# Side-chain replacements in a minibinder for dolichol-phosphate mannosyltransferase

The target is dolichol-phosphate mannosyltransferase.

Target sequence: MISIIVPTYNEAGNIKELVKQIGTVLKSMRYEVIVIDDDSPDGTYKIARSLPKVRAFCRKRKRGLSSAVIDGFSHAKGEHILVMDADLSHPPKYLPKLIDRLKDHDLVIGSRLVKGGSVQEWPFHRKLLSFGARMISRPLTSVKDTMSGFFAFRREIIKDVKLNGLGYKILLEVIVKGKAKKISEVPFTFVNRGVGESKITGNVCFEYLQQVSSLMFYKIKNLKH

Starting binder sequence: GPDEFEIEANLTDDQRAERLLTYLLPVAEIMGKENPEARRVLQYIADNFAGTPFGRRAAAILQ

Folding the sequences together gives this model.
Amino acid sequence: MISIIVPTYNEAGNIKELVKQIGTVLKSMRYEVIVIDDDSPDGTYKIARSLPKVRAFCRKRKRGLSSAVIDGFSHAKGEHILVMDADLSHPPKYLPKLIDRLKDHDLVIGSRLVKGGSVQEWPFHRKLLSFGARMISRPLTSVKDTMSGFFAFRREIIKDVKLNGLGYKILLEVIVKGKAKKISEVPFTFVNRGVGESKITGNVCFEYLQQVSSLMFYKIKNLKH
Amino acid sequence: GPDEFEIEANLTDDQRAERLLTYLLPVAEIMGKENPEARRVLQYIADNFAGTPFGRRAAAILQ
């Protein structure tokens, strides 16, 4: 069984269509959808809890993408976990390919940055920032798309692993702290749902540097012990 | 596999740590010693790698 973790905030307009498309592409498989909602004022939680195969949880005092995903891991009943966004930026048509790759791999990443992957309508400065982010994380991993929110893994790779949810995205922490031995990147086209040309702020860049620094420090401490 | 992060067969734990320090020390310097996390990292390097260029540089940044 696969547990699909979907963190939500103000996704009332998307969650029903997302669950419908998931059901279409996974109709022959055993799966659950776990929605972790950050107390959306638009009724996202109420809609999500009414949908087939959805287990919805509302967080009153917690906020943040990484911590919502971690909370989703604790509710998961499946031996395989998949993480994706609610806004259809991760098209569900790619789910069967990610799941099939788990037959031979421990961690499978939907990747915008490998051959055949793309991001719809990124401006040049975001491409430079993405490349820079990849280069900074190079000492930790050979994975190209370290900021992907679209990935699947065997639950066992995080067994007895403390995930803190520090920084921008949870994937890099799973890569570094987890027990995955065979990691694969599967190309997909990211559908950009954002407005405005520059969504990456100095705070986001600084948070990423903090995450990378924290994970390098974690690794160095484990080597000295 | 080709997705493995690094080839480590011929490296000691100290050599692996020092390779990571090549990247971590500049990142901590960019964050600045006034950042509590960066300061903690710099202090650890100064204390635990004192006999290396990394430890001496970390100590100098903290002054």
């Amino acid at each position: 069984m696969i547990s699909i973790i979907v963190p939500t905030y103000n996704e009332a307009g998307n969650i029903k269509e997302l669950v419908k498309q998931i059901g279409t592409v996974l109709k022959s498989m055993r799966y659950e959808v776990i929605v972790i909602d950050d107390d959306s004022p638009d009724g996202t939680y109420k809609i999500a809890r009414s949908l087939p195969k959805v287990r919805a949880f509302c967080r009153k005092r917690k906020r943040g993408l990484s911590s919502a995903v971690i909370d989703g891991f604790s509710h998961a009943k499946g031996e395989h976990i998949l993480v994706m966004d609610a806004d259809l930026s991760h098209p569900p048509k790619y789910l069967p390919k990610l799941i099939d790759r788990l037959k031979d791999h421990d961690l499978v990443i939907g990747s915008r940055l490998v051959k055949g992957g793309s991001v719809q309508e990124w401006p040049f400065h975001r491409k430079l920032l993405s490349f820079g982010a990849r280069m900074i994380s190079r000492p930790l991993t050979s994975v190209k798309d370290t900021m992907s929110g679209f990935f699947a893994f065997r639950r066992e790779i995080i067994k007895d692993v403390k995930l803190n949810g520090l920084g921008y995205k949870i994937l890099l922490e799973v890569i570094v702290k987890g027990k995955a031995k065979k990691i694969s990147e599967v190309p997909f086209t990211f559908v950009n749902r954002g407005v405005g040309e520059s969504k990456i702020t100095g705070n986001v860049c600084f948070e990423y540097l903090q995450q990378v620094s924290s994970l390098m420090f974690y690794k160095i401490k484990n080597l000295k012990h | 596999g080709p997705d493995e992060f690094e080839i480590e067969a011929n490296l000691t734990d100290d050599q692996r740590a020092e390779r990571l320090l090549t990247y971590l020390l500049p990142v901590a310097e960019i964050m600045g010693k006034e950042n509590p996390e960066a300061r903690r990292v710099l202090q650890y390097i100064a204390d635990n790698f004192a006999g290396t260029p990394f430890g001496r540089r970390a100590a100098a940044i903290l002054q």

Every structure and binding outcome here comes from prediction, and none has been measured.

## Round 1: L24F

What happens when L24, in the binder's first helix, becomes phenylalanine? Predicted affinity falls, so the starting design remains the parent sequence. Leucine nestles among the target's S213, M216, F217 and I220, whereas the variant cannot be placed reliably. A rigid ring is probably too bulky for this site.

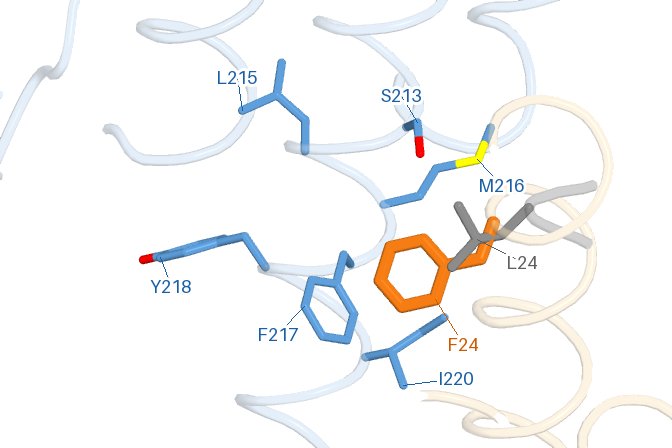
L24F overlaid on the parent's pose, with the old side chain gray, the new one orange, and target residues S213, L215, M216, F217, Y218 and I220 blue. Throughout, dashed lines are the polar contacts of just the one model drawn; the text follows the consensus of the predictions, so the two can differ.

## Round 2: F49N

Can asparagine stand in for the binder's loop residue F49? The replacement is predicted to diminish binding and is dropped. Phenylalanine rests against the target's I220 and K224, and without it no dependable binding arrangement emerges. A small polar amide presumably covers that surface poorly.

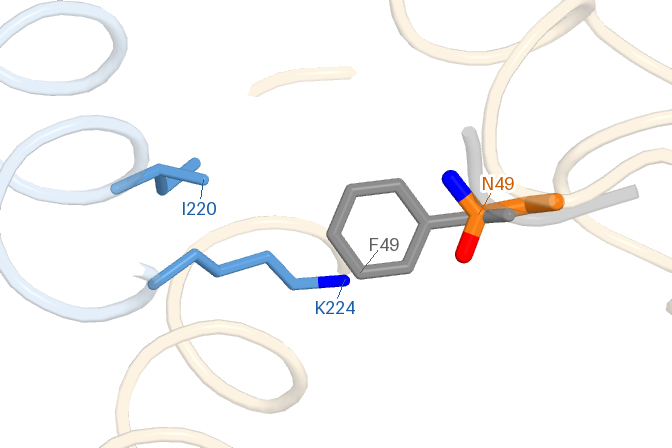
F49N beside target residues I220 and K224.

## Round 3: V27I

Does one extra carbon at position 27 of the binder's first helix matter? Predicted affinity rises, and V27I enters the parent sequence. Valine meets the target's L209, while isoleucine reaches M216 as well. The added hydrophobic contact seems to outweigh a loss nearby, where binder L24 lets go of target I220.

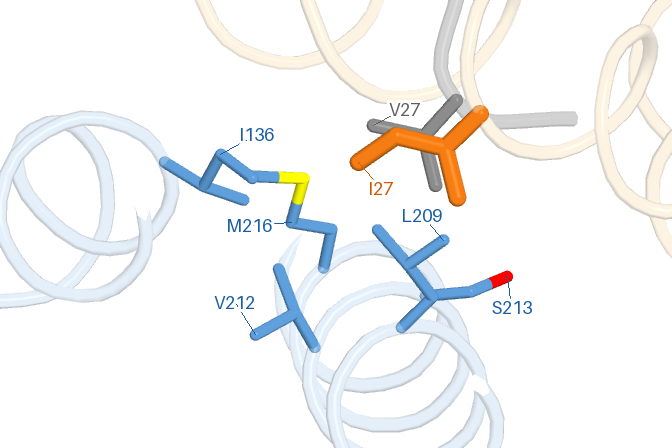
V27I with target residues I136, L209, V212, S213 and M216.

## Round 4: I7D

What does a negative charge do in place of the binder's loop residue I7? Predicted affinity holds about level, and the parent keeps isoleucine. Neither side chain stays in touch with the target, which may be why such different chemistry is tolerated.

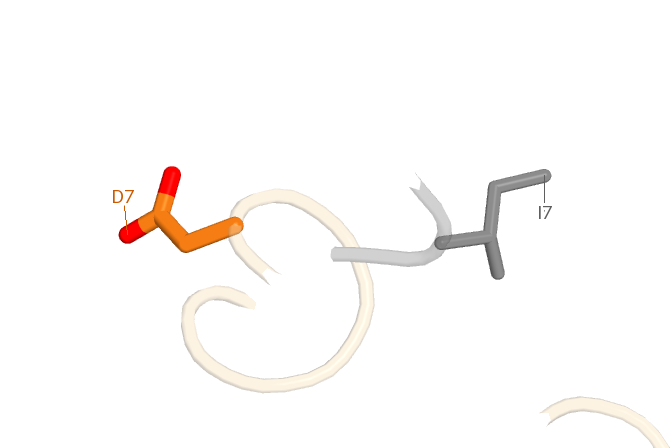
I7D, with the parent overlaid on the new pose and no target residue near enough to draw.

## Round 5: R40E

How does the binder's second helix take the charge reversal R40E? Predicted affinity falls sharply, so arginine stays. It only grazes the target's F217, yet the glutamate variant finds no convincing position on the target. That slight contact does not explain so large a loss.

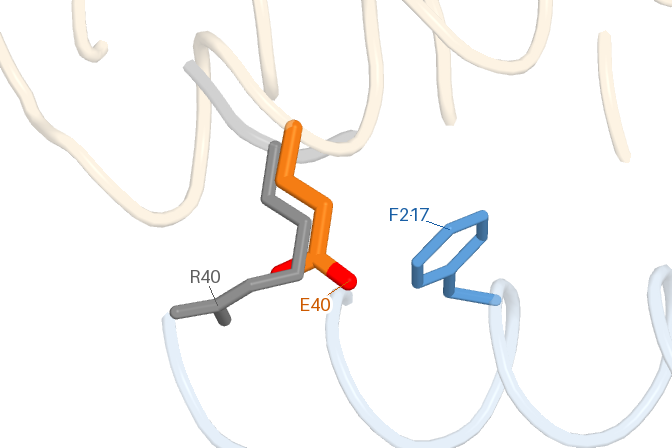
R40E near target residue F217.

## Round 6: F5Y, I7K and L20E

What follows when the binder receives F5Y, I7K and L20E together? The set is predicted to diminish binding greatly, and none is kept. In the parent, strand residue F5 leans on the target's R138, I7 has no lasting partner, and helix residue L20 lies among the target's P139, K219 and I220. The variant has no trustworthy pose. Burying a charge at position 20 is a plausible cause, though this round cannot separate the replacements.

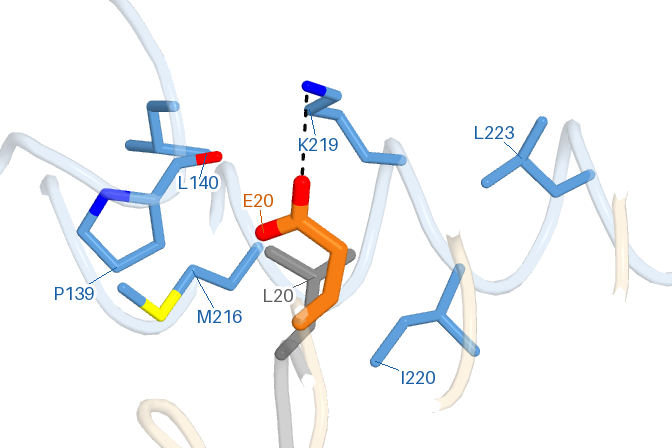
L20E among target residues P139, L140, M216, K219, I220 and L223.

## Round 7: F5V and R40W

Suppose the binder loses a ring through F5V and gains one through R40W: how does it fare? Predicted affinity falls steeply, and the parent stands. Binder F5 had met target R138 and binder R40 had brushed target F217, but the variant's placement is too uncertain to assign contacts. Both variants lacking R40 do badly, which hints that arginine matters, although F5V could contribute here.

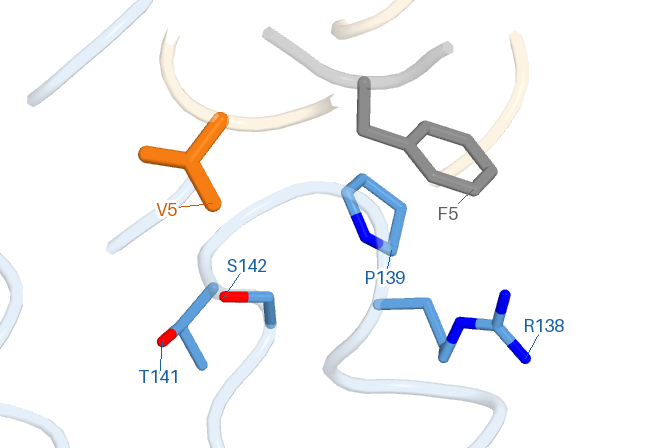
F5V overlaid on the parent's pose, with target residues R138, P139, T141 and S142.

## Round 8: D14N and F49H

What comes of pairing D14N in the binder's first helix with F49H in its loop? The pair is predicted to diminish binding and is set aside. Position 14 skims the target's K224 either way, while histidine gives up phenylalanine's hold on target I220 and K224. Alongside F49N, this suggests that position 49 prefers a nonpolar ring, though D14N is never tested alone.

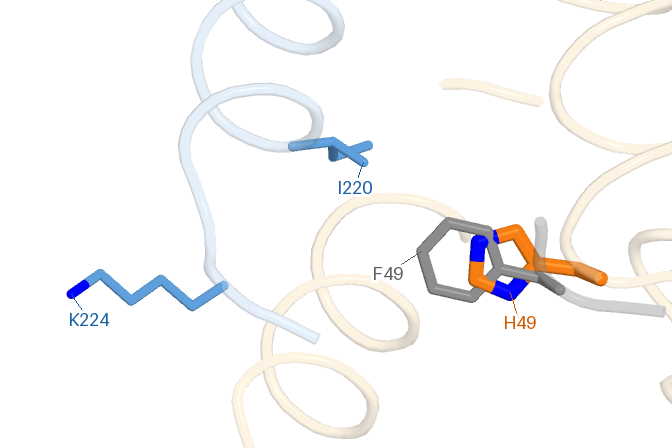
F49H with target residues I220 and K224.

## Round 9: L20M, L24W and E37L

Where do L20M, L24W and E37L, spread over two binder helices, take the design? They bring a large fall in predicted affinity and are discarded. The parent's L20 contacts target P139, K219 and I220, its L24 contacts target S213, M216 and F217, and its E37 just reaches target L166 and Q210. No credible complex is modelled for the variant. Crowding by tryptophan would agree with L24F, but the other replacements may share the blame.

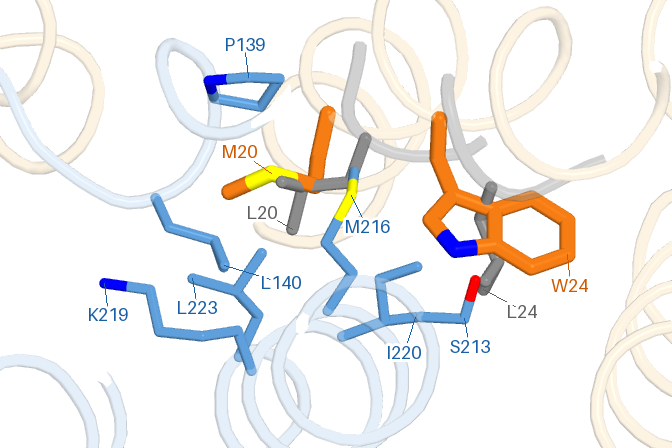
L24W and L20M with target residues P139, L140, S213, M216, K219, I220 and L223.

## Round 10: E37S

What if the binder's E37 alone changes, this time to serine? Predicted binding is essentially unchanged, and glutamate is retained. Glutamate lightly touches the target's L166 and Q210, and serine only Q210. This peripheral position does not appear to need its charge.

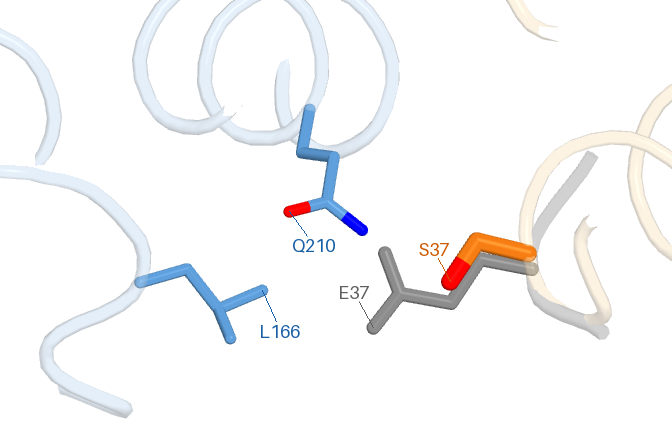
E37S near target residues L166 and Q210.

## Round 11: A17L

How does a larger side chain, A17L, suit the binder's first helix? It is predicted to boost binding and is carried forward. Alanine scarcely reaches the target's I220 and L223, whereas leucine presses against both, probably filling spare hydrophobic space. Elsewhere, binder Y23 gains contact with target I136, and binder R19 comes near the similarly charged target R138.

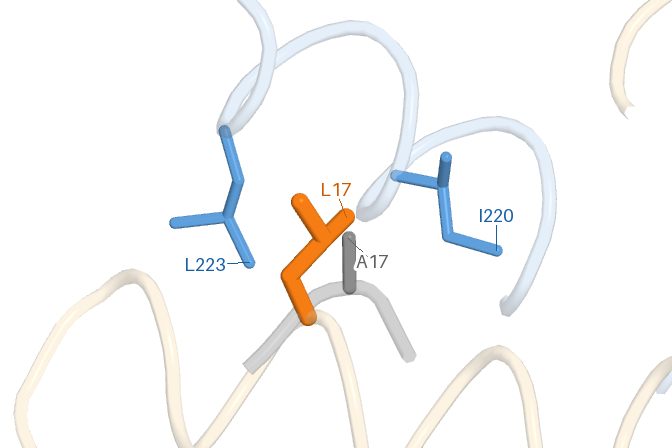
A17L beside target residues I220 and L223.

## Round 12: E4D

Does shortening an acidic side chain in the binder's strand, E4D, make a difference? Predicted affinity stays much the same, so the parent is unchanged. Neither residue engages the target consistently here, and the charge is conserved.

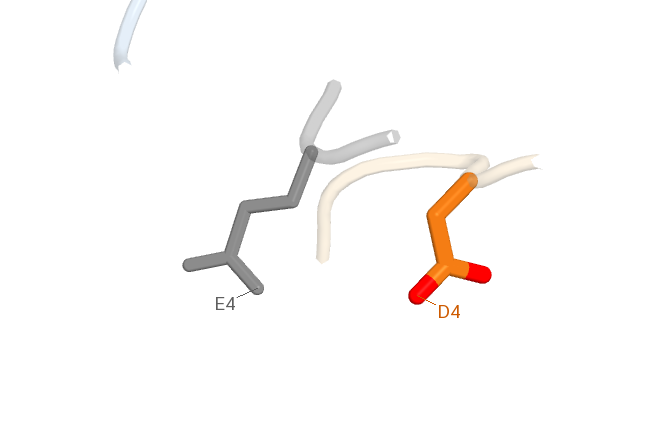
E4D, with the parent overlaid on the new pose and no target residue within drawing range.

## Round 13: E4D and L17I

And when E4D is combined with L17I? Predicted affinity rises, and both join the parent sequence. Binder position 4 still lacks a steady partner. At position 17, isoleucine keeps the target's L223 and trades I220 for K224, while binder I27 picks up target L209 again. Since E4D alone made little difference, the branched shape of isoleucine is the likelier cause.

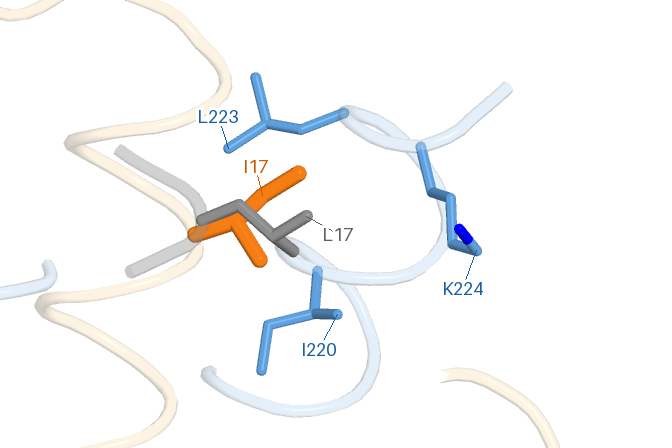
L17I with target residues I220, L223 and K224.

## Round 14: Y23F and F49I

What is the effect of removing a binder hydroxyl with Y23F and a ring with F49I? Together they are predicted to diminish binding severely, and neither is adopted. Y23 lies against target I136, P139 and M216, and F49 against target I220 and K224, but the variant settles into no clear pose. Every variant lacking F49 has lost ground, so its ring may matter, while the hydroxyl's role remains unresolved.

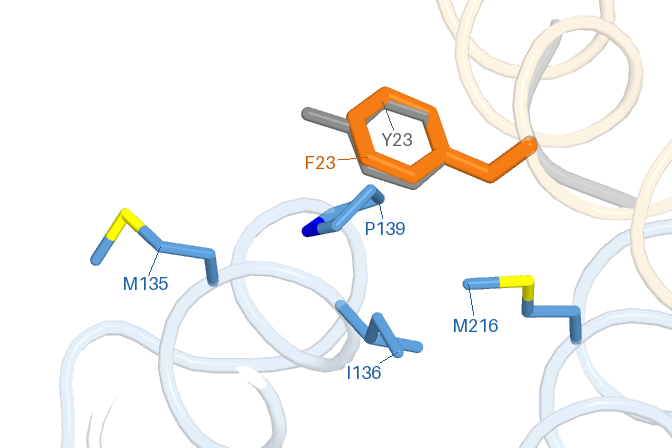
Y23F among target residues M135, I136, P139 and M216.

## Round 15: F5Y, I27L and V41W

How does the binder respond to F5Y in its strand, with I27L and V41W in its helices? Predicted affinity rises, and all three are kept.

In this parent F5 has no stable contact, but tyrosine lies against the target's S142, V143, I183 and E185. It hydrogen-bonds to E185 and pairs backbone to backbone with I183. Nearby, binder D3 gains contact with target V114 and a salt bridge to K144, though it also approaches the negative E185.

Binder L27 keeps target M216 but loses L209, and binder W41 adds target S213 and S214 to valine's contact with F217. Strand pairing and the broad tryptophan ring could both help, but no replacement can be credited alone.

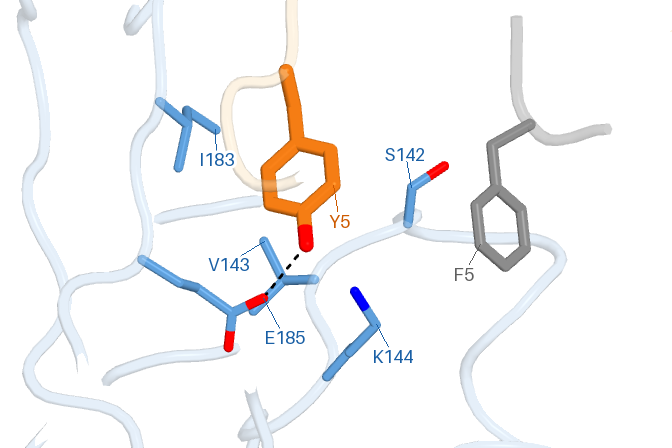
F5Y, with the parent overlaid on the new pose, beside target residues S142, V143, K144, I183 and E185.

## What this target wants from a binder

The best design comes from round 15 and carries E4D, F5Y, A17I, V27L and V41W. Its predicted affinity is far above the start's, and its interface is modelled with confidence.

Final binder sequence: GPDDYEIEANLTDDQRIERLLTYLLPLAEIMGKENPEARRWLQYIADNFAGTPFGRRAAAILQ

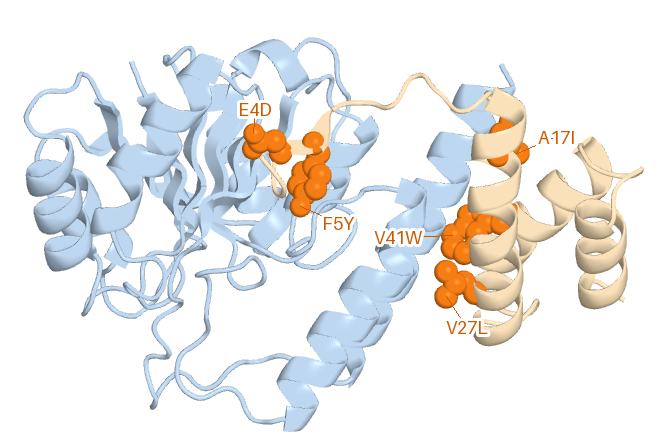
The final complex, with the target pale blue, the binder pale orange, and side chains that differ from the start as orange spheres.

The predictions favor a hydrophobic binder face against the target's helical surface around P139, M216, F217, I220 and L223. On the binder's first helix, that means isoleucine at 17, leucines at 20, 21 and 24, tyrosine at 23, and isoleucine or leucine at 27. Aromatic residues extend the face, with binder W41 and Y44 on target F217, and binder F49 on target I220 and K224. In the best design, binder D3, D4 and Y5 also form hydrogen bonds along the target strand from I183 to E185.

The predictions argue against a bulky ring at binder position 24, replacing F49 or R40, and, less certainly, a charge at 20. Positions 7 and 37 look more forgiving, at least toward small polar side chains.